Editing an antibody Fv against a DUF3622 protein

The target is a DUF3622 domain-containing protein from Gammaproteobacteria, possibly just one domain of it.

Target sequence: MANGKKFDYRVVEKRNGWAVEIIRQITARRTTISKRETGFATEAEATEWAEKTLAEFVQNQIERNKRKALLRKANEEKESEEVEDLDY

Starting Fv, heavy and light variable domains: VH: EVQLVQSGAEVKKPGSSVKVSCKASGYSFIVFAISWVRQAPGQGLEWMGEIIPYDGTTYYAQKFQGRVTITADESTSTAYMELSSLRSEDTAVYYCARSLPIFKYFDYWGQGTLVTVSS VL: NFMLTQPHSVSESPGKTVTISCTRSSGSIGDNDVQWYQQRPGSAPTTVIYRNNNRPSGVPDRFSGSIDSSSNSASLTISGLKTEDEADYYCQSYDDSLKAHVFGGGTKLTVL

Predicted structure:
Amino acid sequence: MANGKKFDYRVVEKRNGWAVEIIRQITARRTTISKRETGFATEAEATEWAEKTLAEFVQNQIERNKRKALLRKANEEKESEEVEDLDY
Amino acid sequence: EVQLVQSGAEVKKPGSSVKVSCKASGYSFIVFAISWVRQAPGQGLEWMGEIIPYDGTTYYAQKFQGRVTITADESTSTAYMELSSLRSEDTAVYYCARSLPIFKYFDYWGQGTLVTVSS
Amino acid sequence: NFMLTQPHSVSESPGKTVTISCTRSSGSIGDNDVQWYQQRPGSAPTTVIYRNNNRPSGVPDRFSGSIDSSSNSASLTISGLKTEDEADYYCQSYDDSLKAHVFGGGTKLTVL
Repeated sequence: MANGKKFDYRVVEKRNGWAVEIIRQITARRTTISKRETGFATEAEATEWAEKTLAEFVQNQIERNKRKALLRKANEEKESEEVEDLDY
Repeated sequence: EVQLVQSGAEVKKPGSSVKVSCKASGYSFIVFAISWVRQAPGQGLEWMGEIIPYDGTTYYAQKFQGRVTITADESTSTAYMELSSLRSEDTAVYYCARSLPIFKYFDYWGQGTLVTVSS
Repeated sequence: NFMLTQPHSVSESPGKTVTISCTRSSGSIGDNDVQWYQQRPGSAPTTVIYRNNNRPSGVPDRFSGSIDSSSNSASLTISGLKTEDEADYYCQSYDDSLKAHVFGGGTKLTVL
């Protein structure tokens, strides 16, 4: 099951080059920085890294959602309707 | 390099439908949203709707609700916009654009597809 | 439910500075970021300002964006005007309640 979590990136010019921040949406109005990388010589290099890294974050979220869904199904099949005690 | 390449111009009769394609390349298709924006001759830009290919979520401008359908095919990295019950005022250039899901801006645009609706 | 209002046209001489306004009708201009797109005749739009005041790679630094909370507006400023800047300019923002992108009506910039 896809949870619909959103990821983006931003590229920030610094004194000594470019930095990338990978952004994750926590709530409708709150975001957090999931990863920061600095030292890119050009904006293009920073952007390329950002898009590759963002794709990895999205893919990892998909894989985590799949594992959680499989675990919930296994618990439901094994016993009663007790609430799962998993904390993902 | 990010590219959005759209299907060619179309001439349609009133009452028919049109389906415009937007093939994306140079990035992970599932990560970004695709919006559709139209522009009638001599007029401004008008947002129609978007799709998030990750989960297929769609949003439509109220004006087009019920007439527009936006879909995506991950296997071909292609988004589609279908507009039904065409009228002469639907004559416009139709653009696809990549949008960022959180920051809500367009960073790359397709070349546009002219759709002419005439009797 | 808000609208973005731009002047229909602006003009200025080469080498001078022009400012194009984008006024939000309801709610705060600061609630969502403002973008600016340039469209030359016969061409697709291109992004010249994103997230209020950032320039994509390849956009000259004579383009700048700003936000003014007191007038509830955003502005695109182009300094050192060149004839190649002659184009239509659109602002854009997002309406969270409608889950919809909103464009301004567009401004035709003429460089005389």

The site spans the target's N-terminal loop, strand residues Phe7 to Arg10 and Ile23 to Gln25, and a helical surface from Glu43 to Asn65. At the start, heavy CDR3 lies against the strands, heavy CDR1 and CDR2 meet the helical surface, and light CDR2 reaches target Arg10 and Glu43.

Numbering is sequential along each chain, and binder residues are labelled heavy or light. Each mutant is made from and compared with the reference, the best design so far. All structures and binding effects here are computed, and none has been measured at the bench.

Mutant 1. Prediction // heavy Pro101→Ser // probably a far worse binder. The proline, in CDR3, rests against target Lys6. With serine, the complex cannot be modelled reliably, so there are no new contacts to read. Serine offers less nonpolar surface and more backbone freedom, and either could unsettle the loop. The starting design remains the reference.

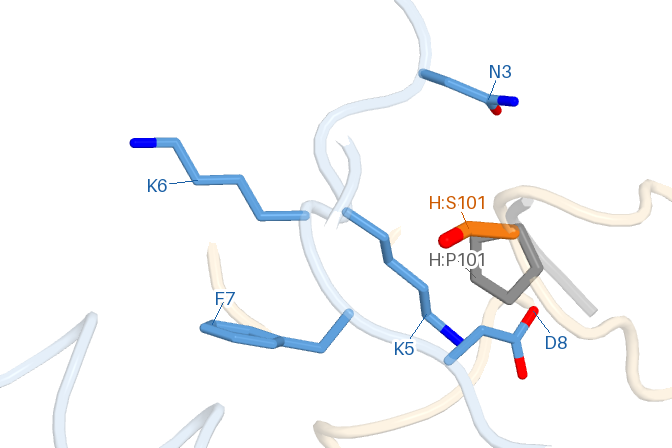
Heavy Pro101→Ser, with the old side chain in gray, the new one in orange, and target residues including Lys6, Phe7 and Asp8 in blue. Throughout, dashed lines are the polar contacts of just the one model drawn; the text follows the consensus of the predictions, so the two can differ.

Mutant 2. Taken on its own, heavy Leu100→Gly appears to favor binding in the model. The CDR3 leucine presses against target Asp8, whereas glycine only grazes it. Removing the side chain may relieve crowding beside the carboxylate, or let the loop settle more easily along the strand. This mutant becomes the reference.

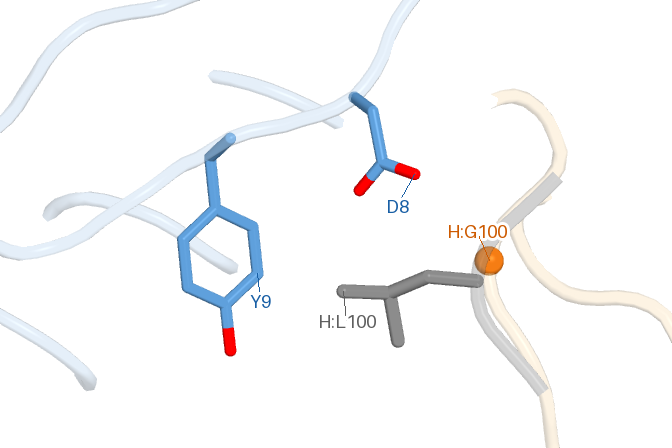
Heavy Leu100→Gly beside target Asp8 and Tyr9.

Mutant 3. Light Ser57→Lys is predicted to leave the binder about as potent as before. The CDR2 serine hydrogen-bonds to target Glu43, while lysine only brushes target Glu43 and Ala44. The opposite charges yield no salt bridge, and the lost hydrogen bond seems to cost little. The edit is not kept.

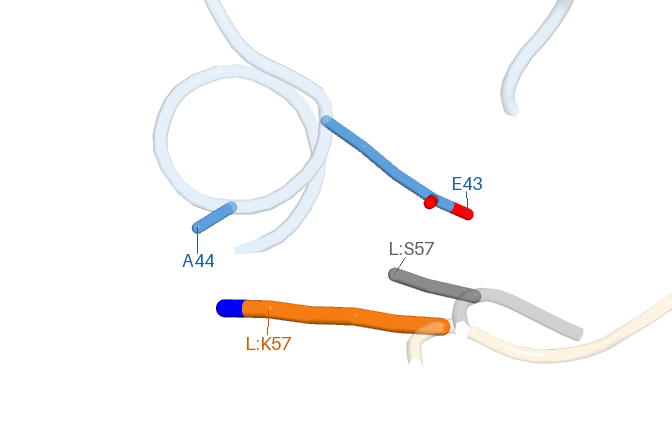
Light Ser57→Lys with target Glu43 and Ala44.

Mutant 4. Should the binder carry heavy Arg98→His, its affinity is expected to fall sharply. Arginine, at the base of CDR3, forms a salt bridge with Glu51 on the target helix. Histidine makes no lasting contact with the target, probably because it is shorter and mostly uncharged. Arginine stays.

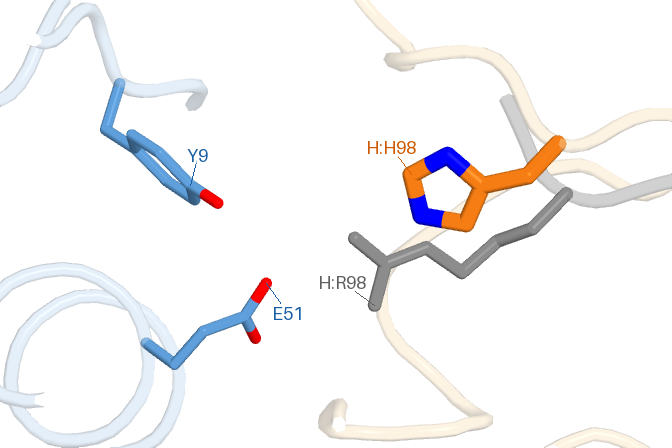
Heavy Arg98→His with target Tyr9 and Glu51.

Mutant 5. When heavy Ser28→Thr is applied, modelled binding should persist essentially unchanged. The CDR1 serine hardly reaches target Ala55, and threonine, with its extra methyl group, sits against it. Elsewhere, heavy Ile102 loses contact with target Arg24. The exchange brings no clear benefit, and the reference stands.

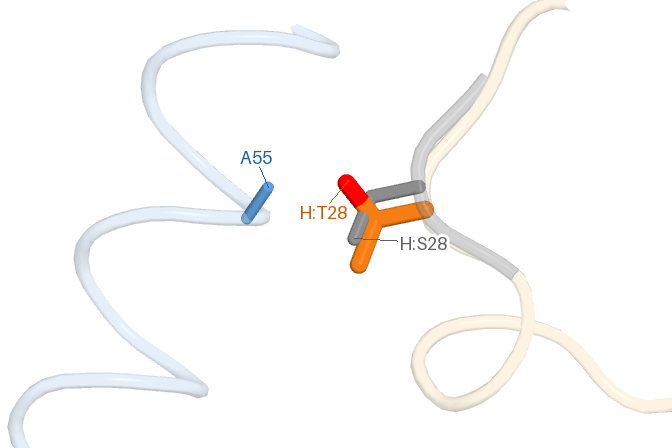
Heavy Ser28→Thr next to target Ala55.

Mutant 6. Prediction // heavy Ile102→Arg // probably a much weaker binder. This CDR3 isoleucine nestles among target Lys6, Phe7, Asp8, Ile23, Arg24 and Gln25, and its backbone hydrogen-bonds to target Asp8. The arginine mutant has no trustworthy bound arrangement. A long, charged side chain is plausibly a poor replacement for a compact hydrophobic one in so enclosed a spot. The edit is dropped.

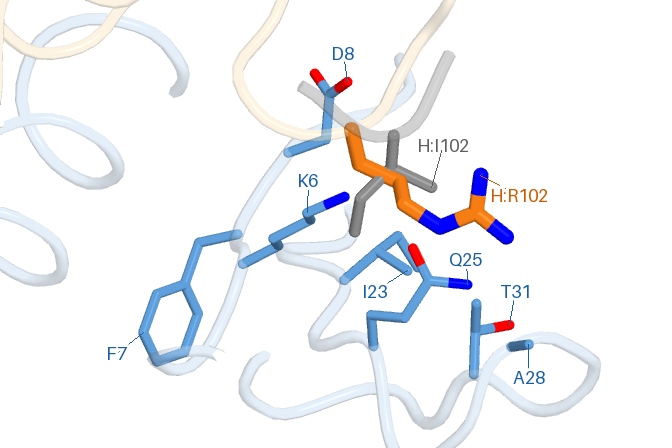
Heavy Ile102→Arg laid onto the reference pose, with target residues including Phe7, Asp8, Ile23 and Gln25.

Mutant 7. On its own, heavy Tyr27→Asn appears neutral for predicted binding. The CDR1 tyrosine skims target Glu51, and asparagine is similarly loose against target Glu51, Lys52 and Ala55. Heavy Ser28 gains a hydrogen bond to target Glu51 as heavy Phe32 loses its contact there, and heavy Tyr54 and Asp55 pick up target Met1. The ring at heavy position 27 seems dispensable, but the edit is not carried forward.

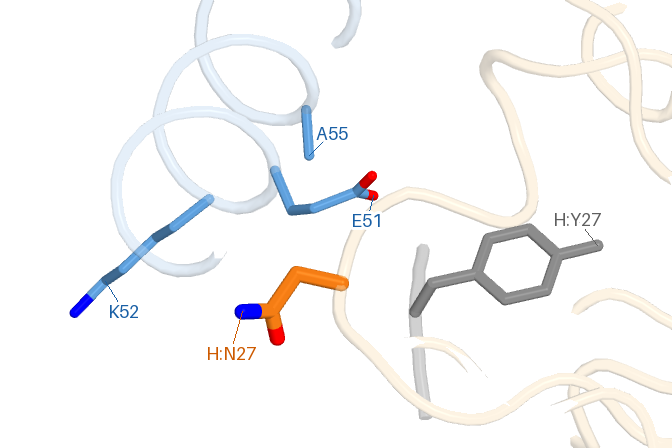
Heavy Tyr27→Asn with target Glu51, Lys52 and Ala55.

Mutant 8. Heavy Arg98→Phe renders the binder less potent in the prediction. The salt bridge to target Glu51 disappears, and the uncharged ring finds no stable partner on the target. Heavy Phe32 also loses target Tyr9 and Leu54, and heavy Ile102 loses target Arg24. New hydrogen bonds, from heavy Tyr108 to target Glu51 and from the light Ser57 backbone to target Glu43, apparently do not compensate. The reference is unchanged.

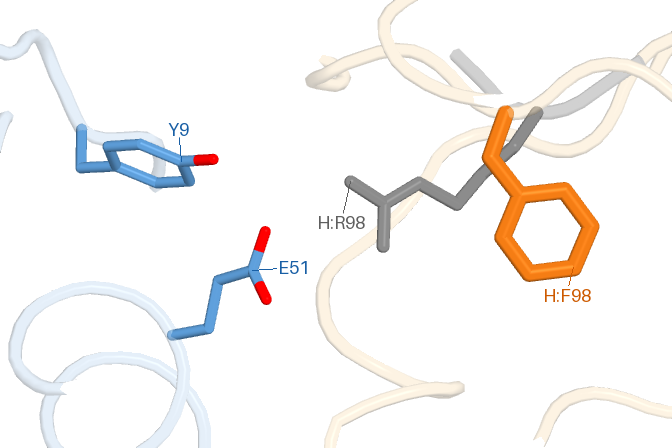
Heavy Arg98→Phe with target Tyr9 and Glu51.

Mutant 9. Should the binder carry heavy Gly100→Ala, its computed affinity will hold about steady. Both residues make only glancing contact with target Asp8. There seems to be room for a methyl group, which suggests that small size matters more here than glycine's unusual flexibility. Glycine is retained.

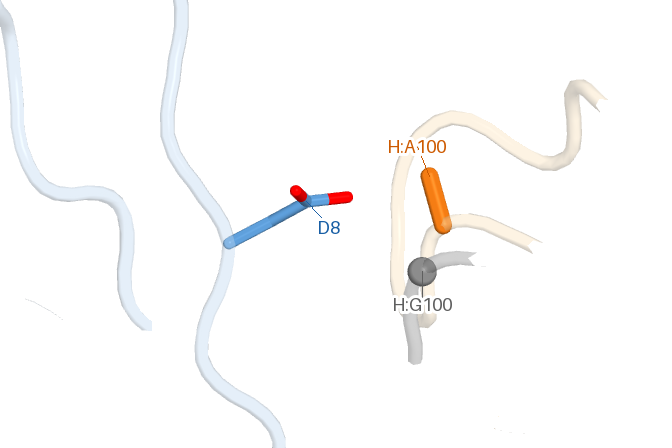
Heavy Gly100→Ala beside target Asp8.

Mutant 10. With heavy Phe103→Asn applied, predicted binding should stay much the same. The CDR3 phenylalanine lies across target Asp8, Tyr9, Arg10 and Ile23, with a backbone hydrogen bond to target Asp8. Asparagine keeps that bond and adds others to target Asp8 and the Tyr9 backbone, while the light Ser57 backbone bonds to target Glu43. These polar contacts may offset the packing lost at target Arg10 and Ile23. The reference keeps phenylalanine.

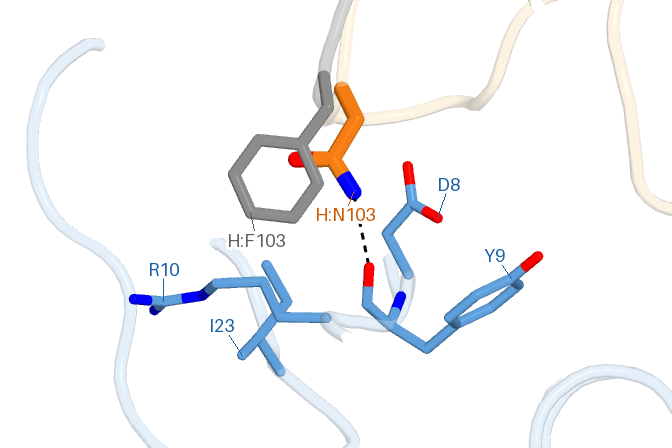
Heavy Phe103→Asn with target Asp8, Tyr9, Arg10 and Ile23.

Mutant 11. Prediction // light Ser57→Gly // probably a neutral change. The hydrogen bond to target Glu43 gives way to a faint touch. Since both lysine and glycine forfeit this bond without clear cost, it likely contributes little. Serine remains.

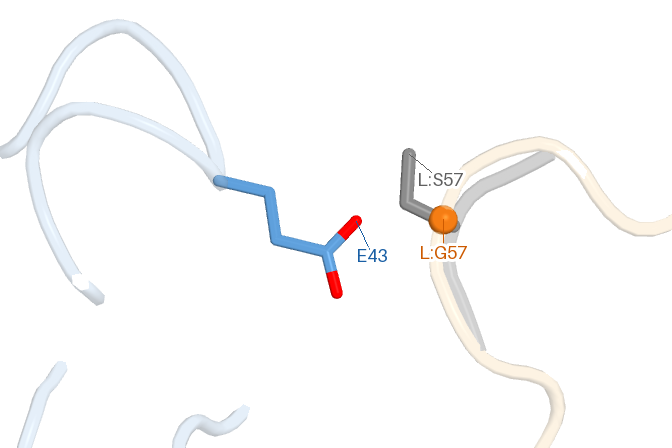
Light Ser57→Gly near target Glu43.

Mutant 12. Taken alone, heavy Pro101→Tyr appears to improve computed binding. In the current reference, proline leans on target Asp8. Tyrosine lies against target Met1 and Lys6 and makes a backbone hydrogen bond to target Asp8, although heavy Phe32 loses target Leu54. Unlike proline, tyrosine has a backbone NH to donate. So does serine, which fares badly in the starting design, so the ring's packing or the neighbouring heavy Gly100 probably matters too. This mutant becomes the reference.

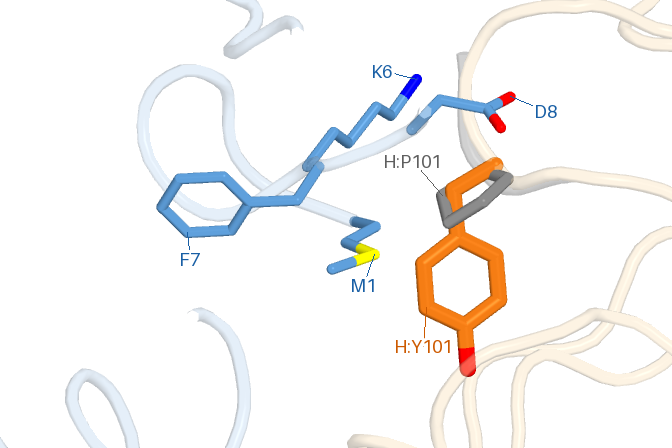
Heavy Pro101→Tyr with target Met1, Lys6, Phe7 and Asp8.

Mutant 13. Heavy Phe32→Arg is predicted to make the binder neither clearly more nor less potent. The CDR1 ring contacts target Tyr9 and Glu51. Arginine instead forms salt bridges with target Asp8 and Glu51 and a hydrogen bond with target Tyr9, while light Arg51 loses its packing against target Arg10. The cost of stripping water from the charges may cancel the benefit of pairing them. The edit is set aside.

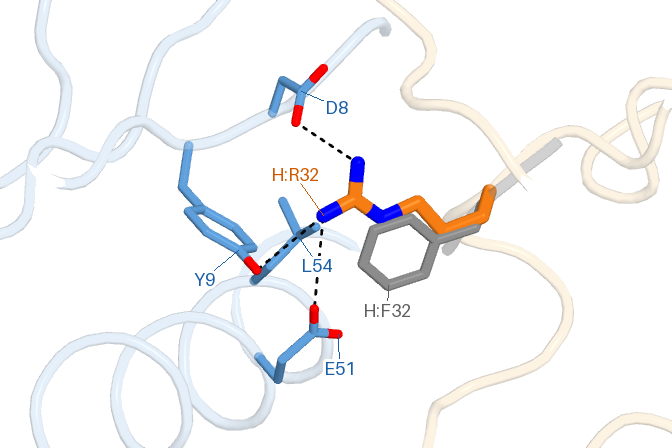
Heavy Phe32→Arg with target Asp8, Tyr9, Glu51 and Leu54.

Mutant 14. Should the binder carry heavy Gly100→Leu, its predicted affinity will drop steeply. The restored leucine again presses on target Asp8. Heavy Phe32 regains target Leu54 and heavy Tyr54 meets target Gly4, while light Arg51 loses its packing against target Arg10. Bulk at this position seems unwelcome whether proline or tyrosine follows it, even though it adds contact. Glycine stays.

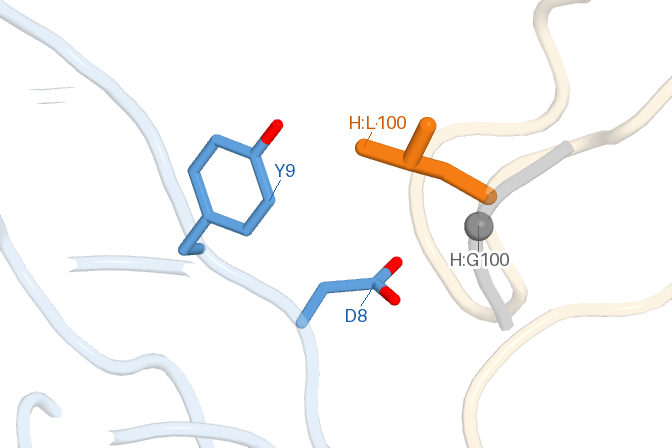
Heavy Gly100→Leu beside target Asp8 and Tyr9.

Mutant 15. When heavy Ile102→Trp is applied, binding is expected to weaken greatly. Isoleucine fits against both target strands, around Phe7 and Ile23, but the tryptophan mutant cannot be placed on the target with confidence. Hydrophobicity alone is evidently not enough, and the similar result with arginine suggests a limit on size or shape. Isoleucine is retained.

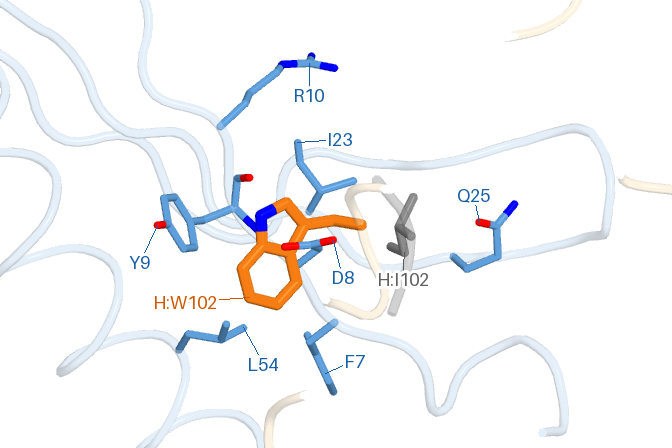
Heavy Ile102→Trp laid onto the reference pose, with target residues including Phe7, Asp8, Ile23 and Gln25.

Mutant 16. Prediction // heavy Ser28→Thr // probably neutral again, now with heavy Tyr101 present. Threonine once more turns a marginal touch on target Ala55 into packing, this time with no loss elsewhere. Closer contact with that alanine seems to be worth little, and the reference stands.

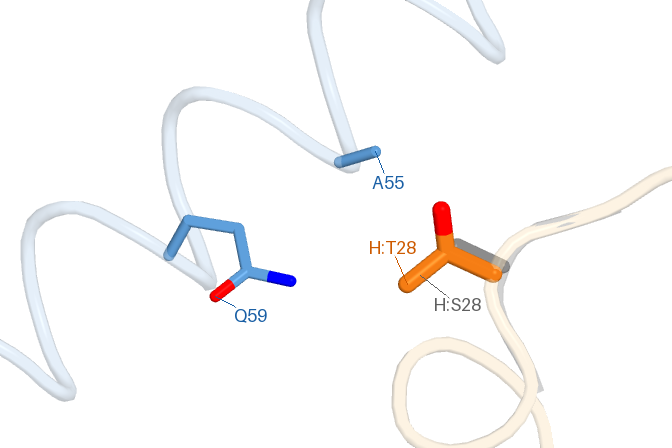
Heavy Ser28→Thr with target Ala55 and Gln59.

Mutant 17. By itself, heavy Arg98→Lys appears to disfavor binding strongly in the model. Lysine preserves the salt bridge to target Glu51, while heavy Phe32 gains packing against target Leu54 and light Ser57 against target Glu43. These contacts do not explain the loss. Arginine's longer reach or flat guanidinium group may supply something that charge alone cannot. The edit is dropped.

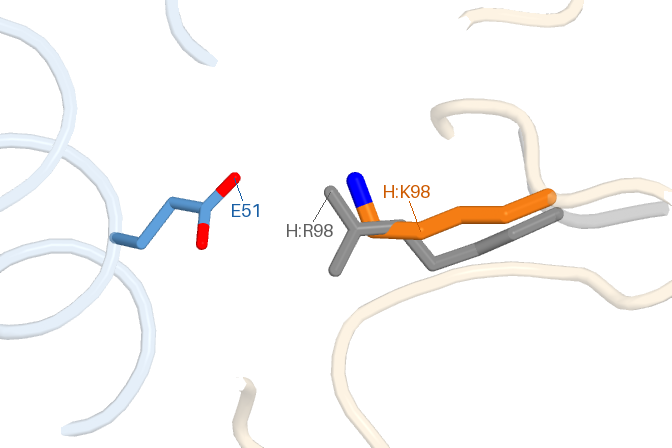
Heavy Arg98→Lys with target Glu51.

Mutant 18. Heavy Phe103→His is predicted to render the binder far less potent. Histidine keeps the backbone bond to target Asp8, adds another hydrogen bond to it and still meets target Tyr9, but loses target Arg10 and Ile23. Light Ser57 gains a hydrogen bond to target Glu43. Asparagine gives up that packing without clear penalty, so the loss alone is no explanation. Histidine's geometry or the presence of heavy Tyr101 may account for the difference. Phenylalanine stays.

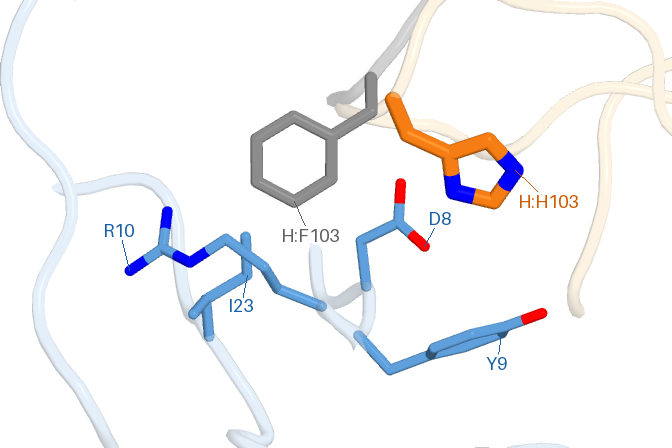
Heavy Phe103→His with target Asp8, Tyr9, Arg10 and Ile23.

The best design overall is mutant 12, carrying heavy Leu100→Gly + heavy Pro101→Tyr. It is predicted to bind far better than the start, with moderate confidence in the modelled interface.

Final Fv: VH: EVQLVQSGAEVKKPGSSVKVSCKASGYSFIVFAISWVRQAPGQGLEWMGEIIPYDGTTYYAQKFQGRVTITADESTSTAYMELSSLRSEDTAVYYCARSGYIFKYFDYWGQGTLVTVSS VL: NFMLTQPHSVSESPGKTVTISCTRSSGSIGDNDVQWYQQRPGSAPTTVIYRNNNRPSGVPDRFSGSIDSSSNSASLTISGLKTEDEADYYCQSYDDSLKAHVFGGGTKLTVL

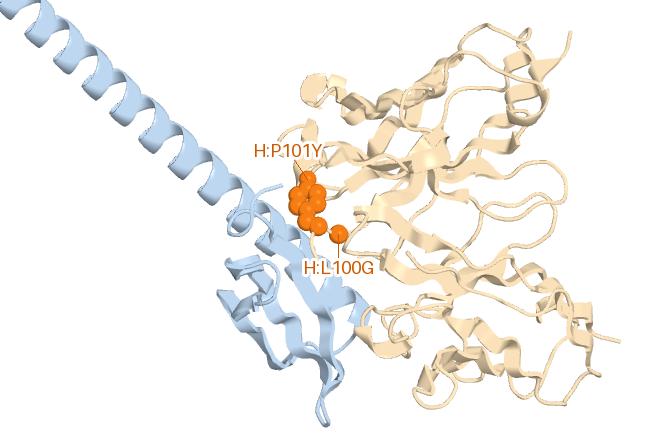
The whole final complex, with the target in pale blue, the binder in pale orange, and the edited residues heavy Gly100 and Tyr101 as orange spheres.

For this target, the predictions favor a heavy CDR3 that runs along the strand at target Asp8, with backbone hydrogen bonds from heavy Tyr101, Ile102 and Phe103. They prefer glycine or alanine at heavy 100, tyrosine at heavy 101 against target Met1 and Lys6, and compact, hydrophobic isoleucine at heavy 102. At heavy 98, arginine paired with target Glu51 outperforms every replacement tried. Phenylalanine is the safest choice at heavy 103, although asparagine is tolerated alongside heavy Pro101.

Heavy Ile30, Val31 and Tyr54 cover the target's nonpolar helical face around Val58, but no edit tests them. Heavy 27, 28 and 32 and light 57 accept the replacements tried without predicted gain, even where salt bridges appear. The predictions argue against replacing heavy Arg98, even with lysine, and against leucine at heavy 100, serine at heavy 101, arginine or tryptophan at heavy 102, and histidine at heavy 103.